Student: The target is the putative mRNA interferase YoeB from Gammaproteobacteria: MRSISFINDSWHDYVTLEATDKKRHKKLNGIIKEMLRSDEPSQGTGQPEALKHEYSGCYSRHLSKKERLIYRFDDECIYIVSISGHYGDH

The starting nanobody is: QVQLQESGGGLVQAGGSLRLSCAASGSTSSIAAMGWYRQAPGKEREFVAGISIHGIEGYADSVKGRFTISRDNDTVYLQMNSLKPEDTAVYYCAALSRNDGDDPSLRRYWGQGTQVTVSS

This is the structural model for those sequences.
């Protein structure tokens, strides 16, 4: 089972959802639990998509129509990069 | 509206342990999470560990397995074990608090920082 790590300001993003949007926070935690149990975090809930350009090597999953989880992984860890969905919204 | 008082920093040899404390006062009912950041000379401040009011813990990869965050009411602790010279930094307590009204963002409050120095 992989471990979880928060990079950049993603801890702030995570806590923001916990404090302000229980529904999306619950969905995010469900996705995280799924990824920790999975041999292949590039697949699963929320329409995982490999990203390009400045996020090459990362994946996204949908939390809503407008918000995405951006993450990457190796054999030992899931790295939470961003939660507020900044990719593609800029 | 939130004041943070840190303690517990100091000088320790590599492999040693320290325990940091941070007491929050003021408008503490609006706090959603507390945690620790650190800043080494010439580097940007980086996240170390956090704990939400619901008990969810988060750690930076560099400290996972060595550092443990815990909370007792409005005080958070960072137990730092197996310290390395690379852990040398000023450690800042942080609180993330809900804003008034309909602003969905969080306000971040900082402590003054406490120096941790790990000698080889």
């Amino acid at each position: 089972m992989r471990s979880i790590s928060f990079i950049n300001d993603s801890w702030h993003d995570y806590v923001t959802l916990e404090a302000t949007d229980k529904k999306r926070h619950k969905k995010l935690n469900g996705i995280i639990k799924e990824m920790l149990r999975s041999d292949e975090p590039s697949q699963g809930t929320g329409q995982p998509e490999a990203l390009k350009h400045e996020y090459s090597g990362c994946y996204s999953r949908h939390l809503s129509k407008k918000e995405r989880l951006i993450y990457r992984f190796d054999d030992e860890c899931i790295y939470i990069v961003s939660i507020s969905g900044h990719y593609g919204d800029h | 509206q939130v004041q943070l008082q840190e303690s517990g920093g100091g000088l320790v040899q590599a492999g040693g342990s320290l325990r940091l404390s941070c007491a929050a006062s003021g408008s503490t009912s609006s706090i959603a999470a507390m945690g620790w950041y650190r800043q080494a000379p010439g580097k940007e401040r980086e996240f170390v560990a956090g704990i939400s009011i619901h008990g969810i813990e988060g750690y930076a990869d560099s400290v996972k397995g060595r550092f443990t965050i815990s909370r007792d009411n409005d005080t958070v602790y960072l137990q730092m074990n197996s310290l390395k010279p690379e852990d040398t930094a000023v450690y800042y307590c942080a609180a993330l608090s809900r804003n008034d009204g309909d602003d969905p963002s969080l306000r971040r409050y900082w402590g003054q920082g406490t120096q941790v120095t790990v000698s080889s």

Tutor: All structures and binding outcomes here are computed predictions, not measurements.

Student: Numbering sequentially along each chain, what does G50->S in the binder's CDR2 do?

Tutor: G50 only grazes the target's W11. Predicted binding is weaker with serine, so the starting design remains the parent sequence. The variant has no reliable placement on the target, perhaps because there is little room for a side chain beside the tryptophan.

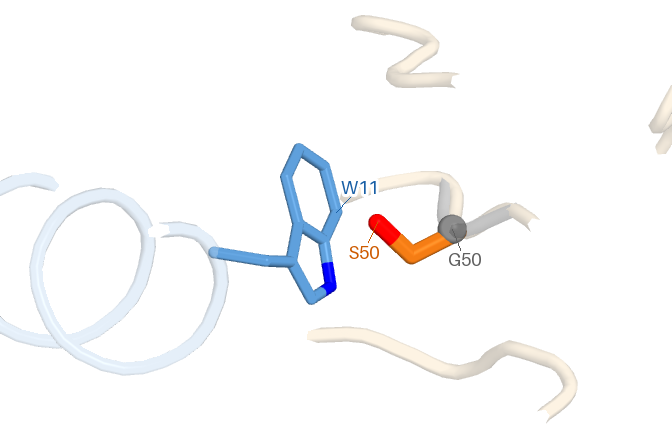
G50->S is overlaid on the parent's pose near target W11, with the old residue in gray, the new in orange and the target in blue. Each close-up shows one of several predicted models, with close polar atoms joined by dashes; the description keeps to bonds found in a majority of the models.

Student: What about H54->S/L106->V?

Tutor: H54 in CDR2 rests against the target's E18, and L106 in CDR3 against its V15, T16 and A19. Predicted binding is much stronger, and this becomes the parent sequence. S54 hydrogen-bonds to E18, while V106 sits against target H12 and T16. The binder also gains a hydrogen bond from K64 to target S3 and a contact from R108 to H12. A small hydroxyl probably suits the glutamate, and the shorter valine may let CDR3 settle closer, but their contributions cannot be separated.

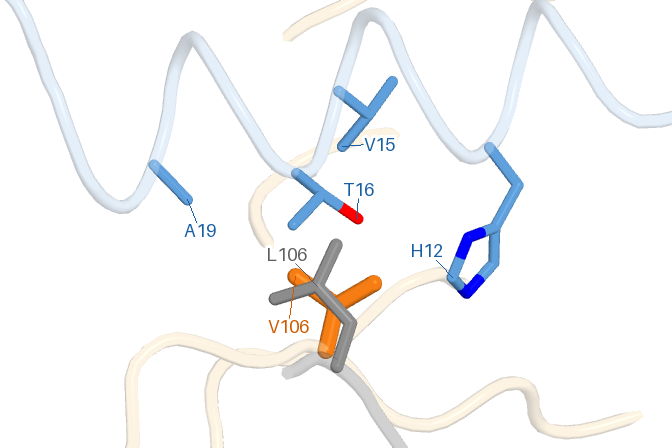
L106->V is shown with target H12, V15, T16 and A19.

Student: How does G58->S/Y59->G fare?

Tutor: In CDR2, G58 lightly touches the target's F6 and W11, while the backbone of Y59 hydrogen-bonds to target S5 and the backbone of F6. The variant is far inferior by the score and is dropped. No dependable pose emerges. Serine may crowd the aromatic rings, or glycine may loosen the segment that pairs with the target's strand.

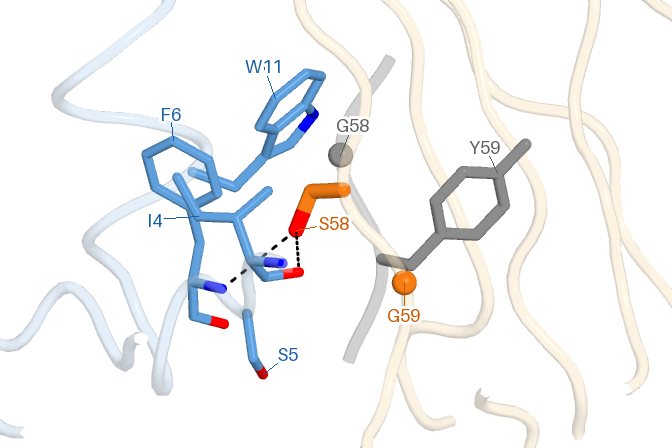
G58->S/Y59->G is shown with target I4, S5, F6 and W11.

Student: And I51->V/G58->Y/R108->I?

Tutor: I51 and G58 both brush the target's W11, and G58 also its F6. R108 in CDR3 forms a salt bridge with target D9 and leans on H12. Predicted binding is much weaker, so the parent sequence stays. The pose is uncertain, but a bulky tyrosine in a tight space and the loss of a positive charge are both plausible causes.

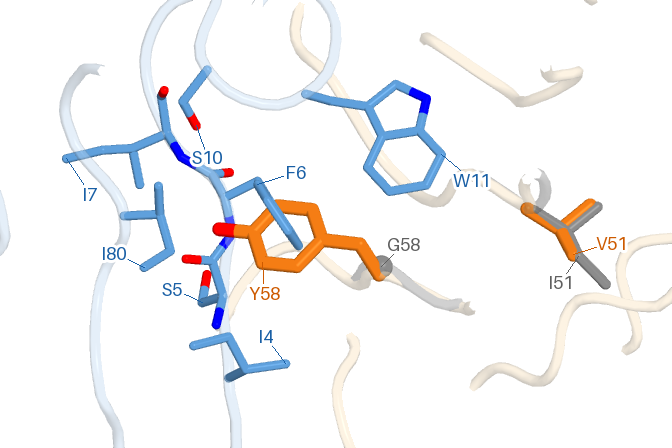
G58->Y and I51->V are overlaid on the parent's pose among target residues including I4, F6 and W11.

Student: What happens with R98->L?

Tutor: R98 in CDR3 lies against the target's A19. Leucine is inferior by the score and is not kept. It still meets A19, but the binder's V106 loses its packing against target H12, which suggests a small shift in the loop.

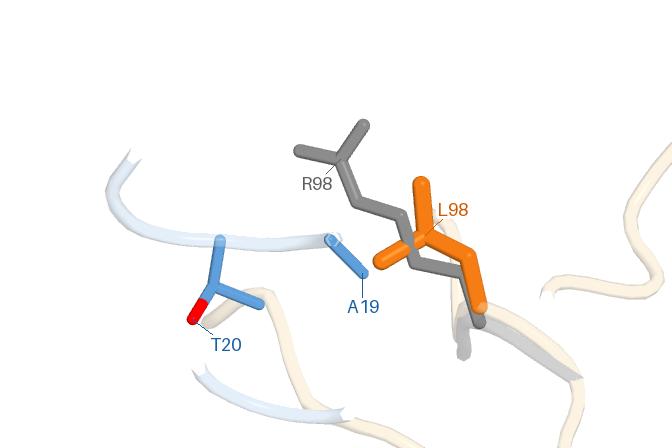
R98->L appears beside target A19 and T20.

Student: What does I56->T/S97->L/R107->Y do?

Tutor: I56 in CDR2 contacts the target's Y14, while S97 and R107 in CDR3 have no lasting contact with the target. Predicted binding is stronger, and all three changes enter the parent sequence. T56 still meets Y14, and L97 and Y107 find no steady partner. The backbones of binder Y59 and D61 lose their hydrogen bonds to target S5, and V106 loses its packing against target H12. The contacts do not explain the gain.

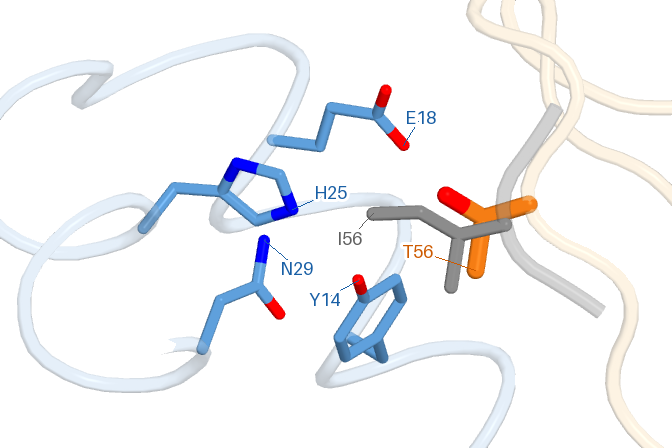
I56->T is shown with target Y14, E18, H25 and N29.

Student: How about Y59->H/R108->S?

Tutor: Y59 pairs backbone to backbone with the target's F6, and R108 engages its D9 and H12. By the score this variant is far inferior, and it is discarded. H59 only skims target I4, S5 and F6, and S108 hardly reaches H12. Binder D61 regains its bond to S5 and V106 its contact with H12, but apparently these cannot make up for the strand pairing and salt bridge.

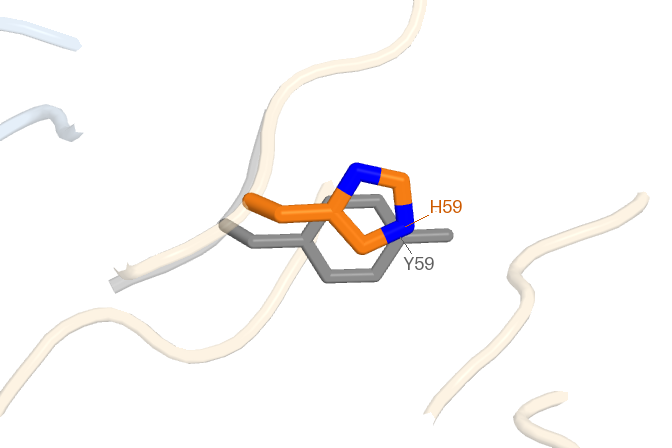
Y59->H is shown with no target residue near enough to draw.

Student: What if the change is R108->K?

Tutor: The arginine makes the salt bridge to target D9 and lies against H12. With lysine, predicted binding is stronger, giving a new parent sequence. K108 keeps both interactions, consistent with a preference for positive charge here. The contacts do not reveal why lysine does better.

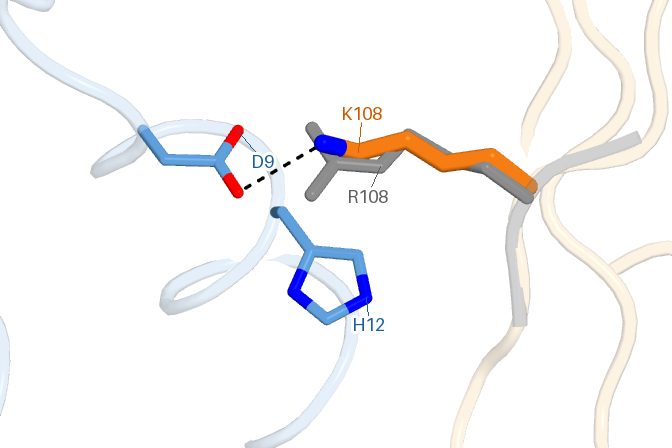
R108->K appears with target D9 and H12.

Student: What comes of T56->V/Y107->H?

Tutor: T56 rests on the target's Y14, and Y107 now just grazes its H12. Predicted binding is much weaker, and neither change is kept. V56 still meets Y14, H107 has no stable contact, and binder R98 gains packing against target A19. Valine resembles threonine in shape but lacks its hydroxyl, so polarity may matter, although H107 could also be responsible.

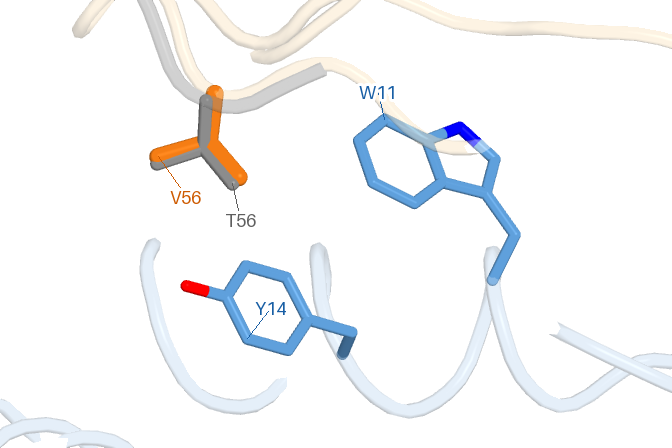
T56->V is shown with target W11 and Y14.

Student: And A32->L/E57->I?

Tutor: A32 in CDR1 lightly touches the target's V15 and A19, as E57 in CDR2 does its F6 and W11. The pair is inferior by the score, so the parent sequence stands. L32 presses against V15 and A19, I57 only brushes W11, and V106 regains packing against target H12. However, the binder's S52 loses a hydrogen bond to target E18, which may outweigh the added nonpolar contact.

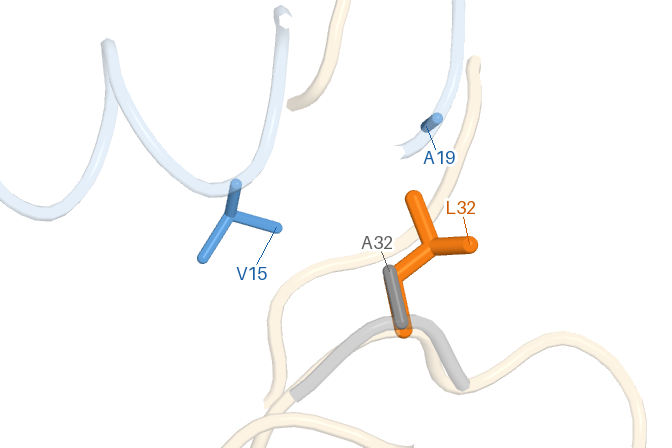
A32->L appears beside target V15 and A19.

Student: How does G50->V/P104->T turn out?

Tutor: G50 has marginal contact with the target's W11, and P104 in CDR3 with its T20. Predicted binding is far weaker, and the variant is set aside. It cannot be placed with confidence. As with serine at position 50, crowding near W11 is plausible, though replacing the proline may contribute.

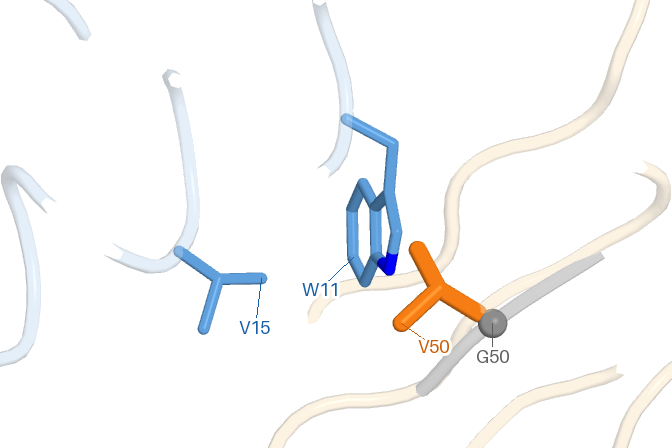
G50->V is overlaid on the parent's pose near target W11 and V15.

Student: What does A32->L do alone?

Tutor: The alanine, again, just reaches the target's V15 and A19. This variant is far inferior by the score and is dropped. L32 settles against A19 and V106 against target H12, but the bond from binder S52 to target E18 disappears again. The extra bulk probably nudges CDR2 out of position. Why the penalty is milder alongside E57->I is unclear.

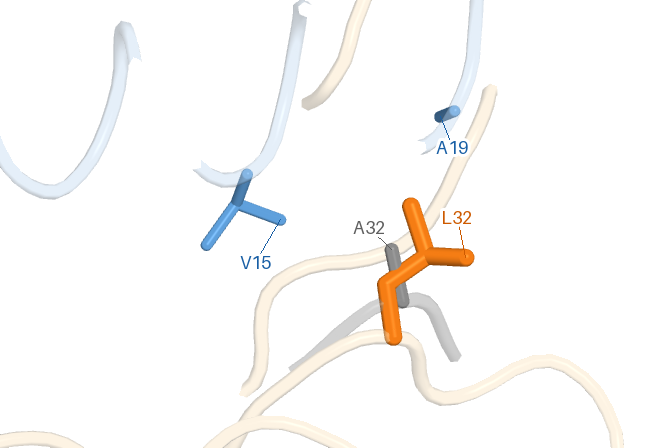
The single change A32->L is shown with target V15 and A19.

Student: What about R98->Q/S105->L/V106->T?

Tutor: R98 hydrogen-bonds to the backbone of target A19, and S105 grazes target T20. V106 rests on target T16 and bonds through its own backbone to H12. Predicted binding is much weaker, leaving the parent sequence unchanged. There is no trustworthy pose, so I can only infer that the changes together disturb how CDR3 fits the helix.

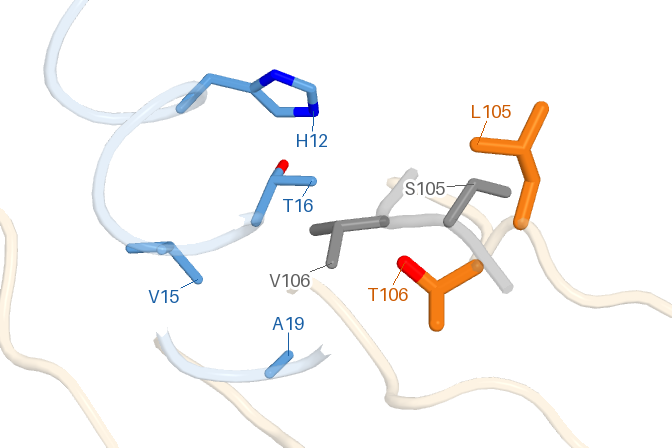
V106->T and S105->L are overlaid on the parent's pose with target H12, V15, T16 and A19.

Student: And S54->Y/G58->S?

Tutor: S54 hydrogen-bonds to the target's E18, and G58 lies just within reach of its F6 and W11. The result is far inferior by the score and is not carried forward. No reliable pose is found. Tyrosine is probably too long to put its hydroxyl where serine does. Every replacement of G58 so far has also fared badly, though always alongside other changes.

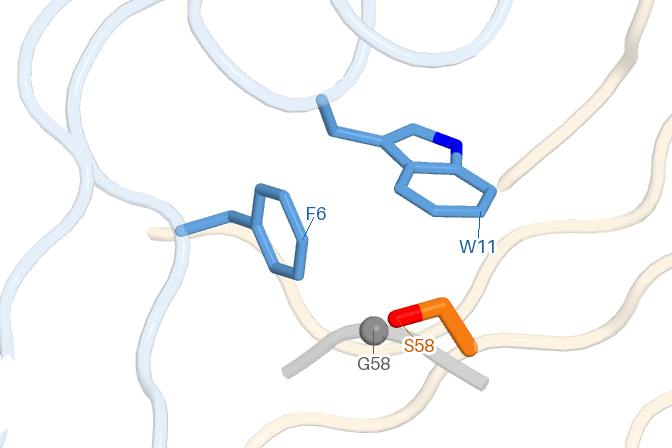
G58->S appears with target F6 and W11.

Student: What is the effect of P104->G?

Tutor: P104 makes only glancing contact with the target's T20. Predicted binding is much weaker with glycine, so proline stays. G104 touches T20 just as lightly, and binder R98 gains packing against target A19, so the contacts do not account for the drop. Proline restricts the backbone and may hold CDR3 in a useful shape.

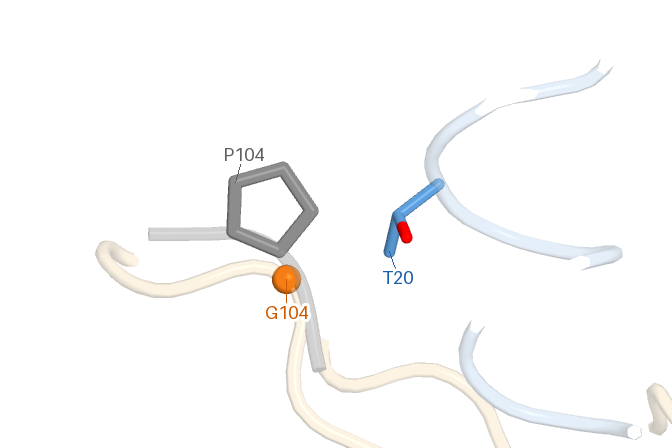
P104->G is shown beside target T20.

Student: How does A33->K/T56->Q/E57->Y do?

Tutor: A33 in CDR1 sits against target V15 and T56 against target Y14, while E57 skims target F6 and W11. The variant is far inferior by the score and is discarded. Its placement is uncertain. All three side chains grow, so crowding is a reasonable guess, but none can be singled out.

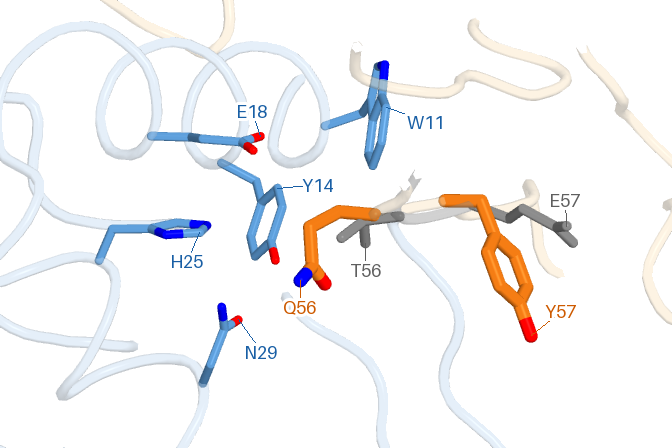
T56->Q and E57->Y are overlaid on the parent's pose near target residues including W11, Y14 and E18.

Student: What happens with T56->I?

Tutor: T56 contacts the target's Y14, as the original isoleucine does in the starting design. Reverting makes predicted binding much weaker, so threonine stays. I56 still meets Y14, and Y59 regains its backbone bond to target S5. But binder S52 and S54 both lose their hydrogen bonds to target E18, and K64 loses its packing against target S3. This variant isolates position 56 and suggests that the small, polar threonine helps CDR2 engage E18, which also fits the valine and glutamine variants.

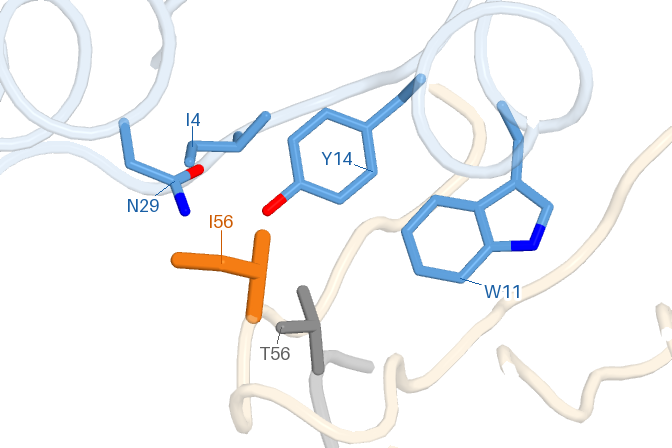
T56->I is shown with target I4, W11, Y14 and N29.

Student: Which design is best overall?

Tutor: The one carrying H54->S/I56->T/S97->L/L106->V/R107->Y/R108->K. Its predicted binding is much stronger than the starting design's, and its interface is modelled with confidence. Its sequence is: QVQLQESGGGLVQAGGSLRLSCAASGSTSSIAAMGWYRQAPGKEREFVAGISISGTEGYADSVKGRFTISRDNDTVYLQMNSLKPEDTAVYYCAALLRNDGDDPSVYKYWGQGTQVTVSS

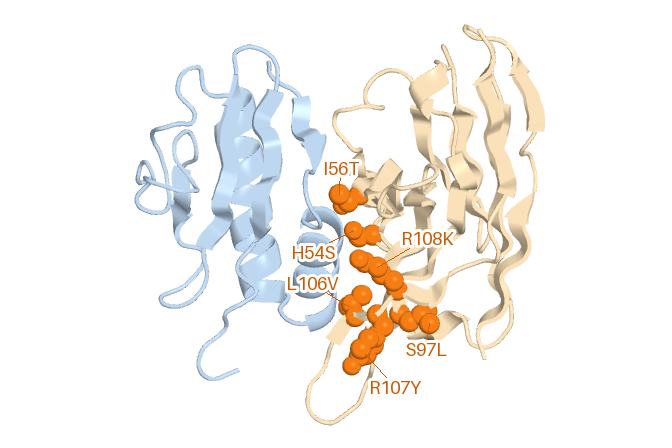
The whole final complex is shown with the target in pale blue, the binder in pale orange and the side chains that differ from the start as orange spheres.

Student: So what does this target want from a binder?

Tutor: The predictions favor polar partners for two acidic target residues: the hydroxyls of binder S52 and S54 for E18, and a positive charge at position 108, preferably lysine, for D9. They also favor threonine over isoleucine at position 56, against target Y14.

Along the target's helix, the modelled interface uses nonpolar binder side chains: F47 on W11 and the nearby F6, A33 on V15, L96 on H12 and V15, and V106 on T16. Binder R98 adds a hydrogen bond to the backbone of A19. At the target's strands, binder Y59 pairs with the backbone of F6, while K64 meets S3 and D61 meets Y79. Several of these positions are never varied, so their ideal residues are unknown.

The predictions disfavor added bulk at binder positions 32 and 50, and probably 58, as well as replacing P104 or R98. Above all, they favor preserving the hydrogen bonds to target E18 over adding hydrophobic contact at their expense.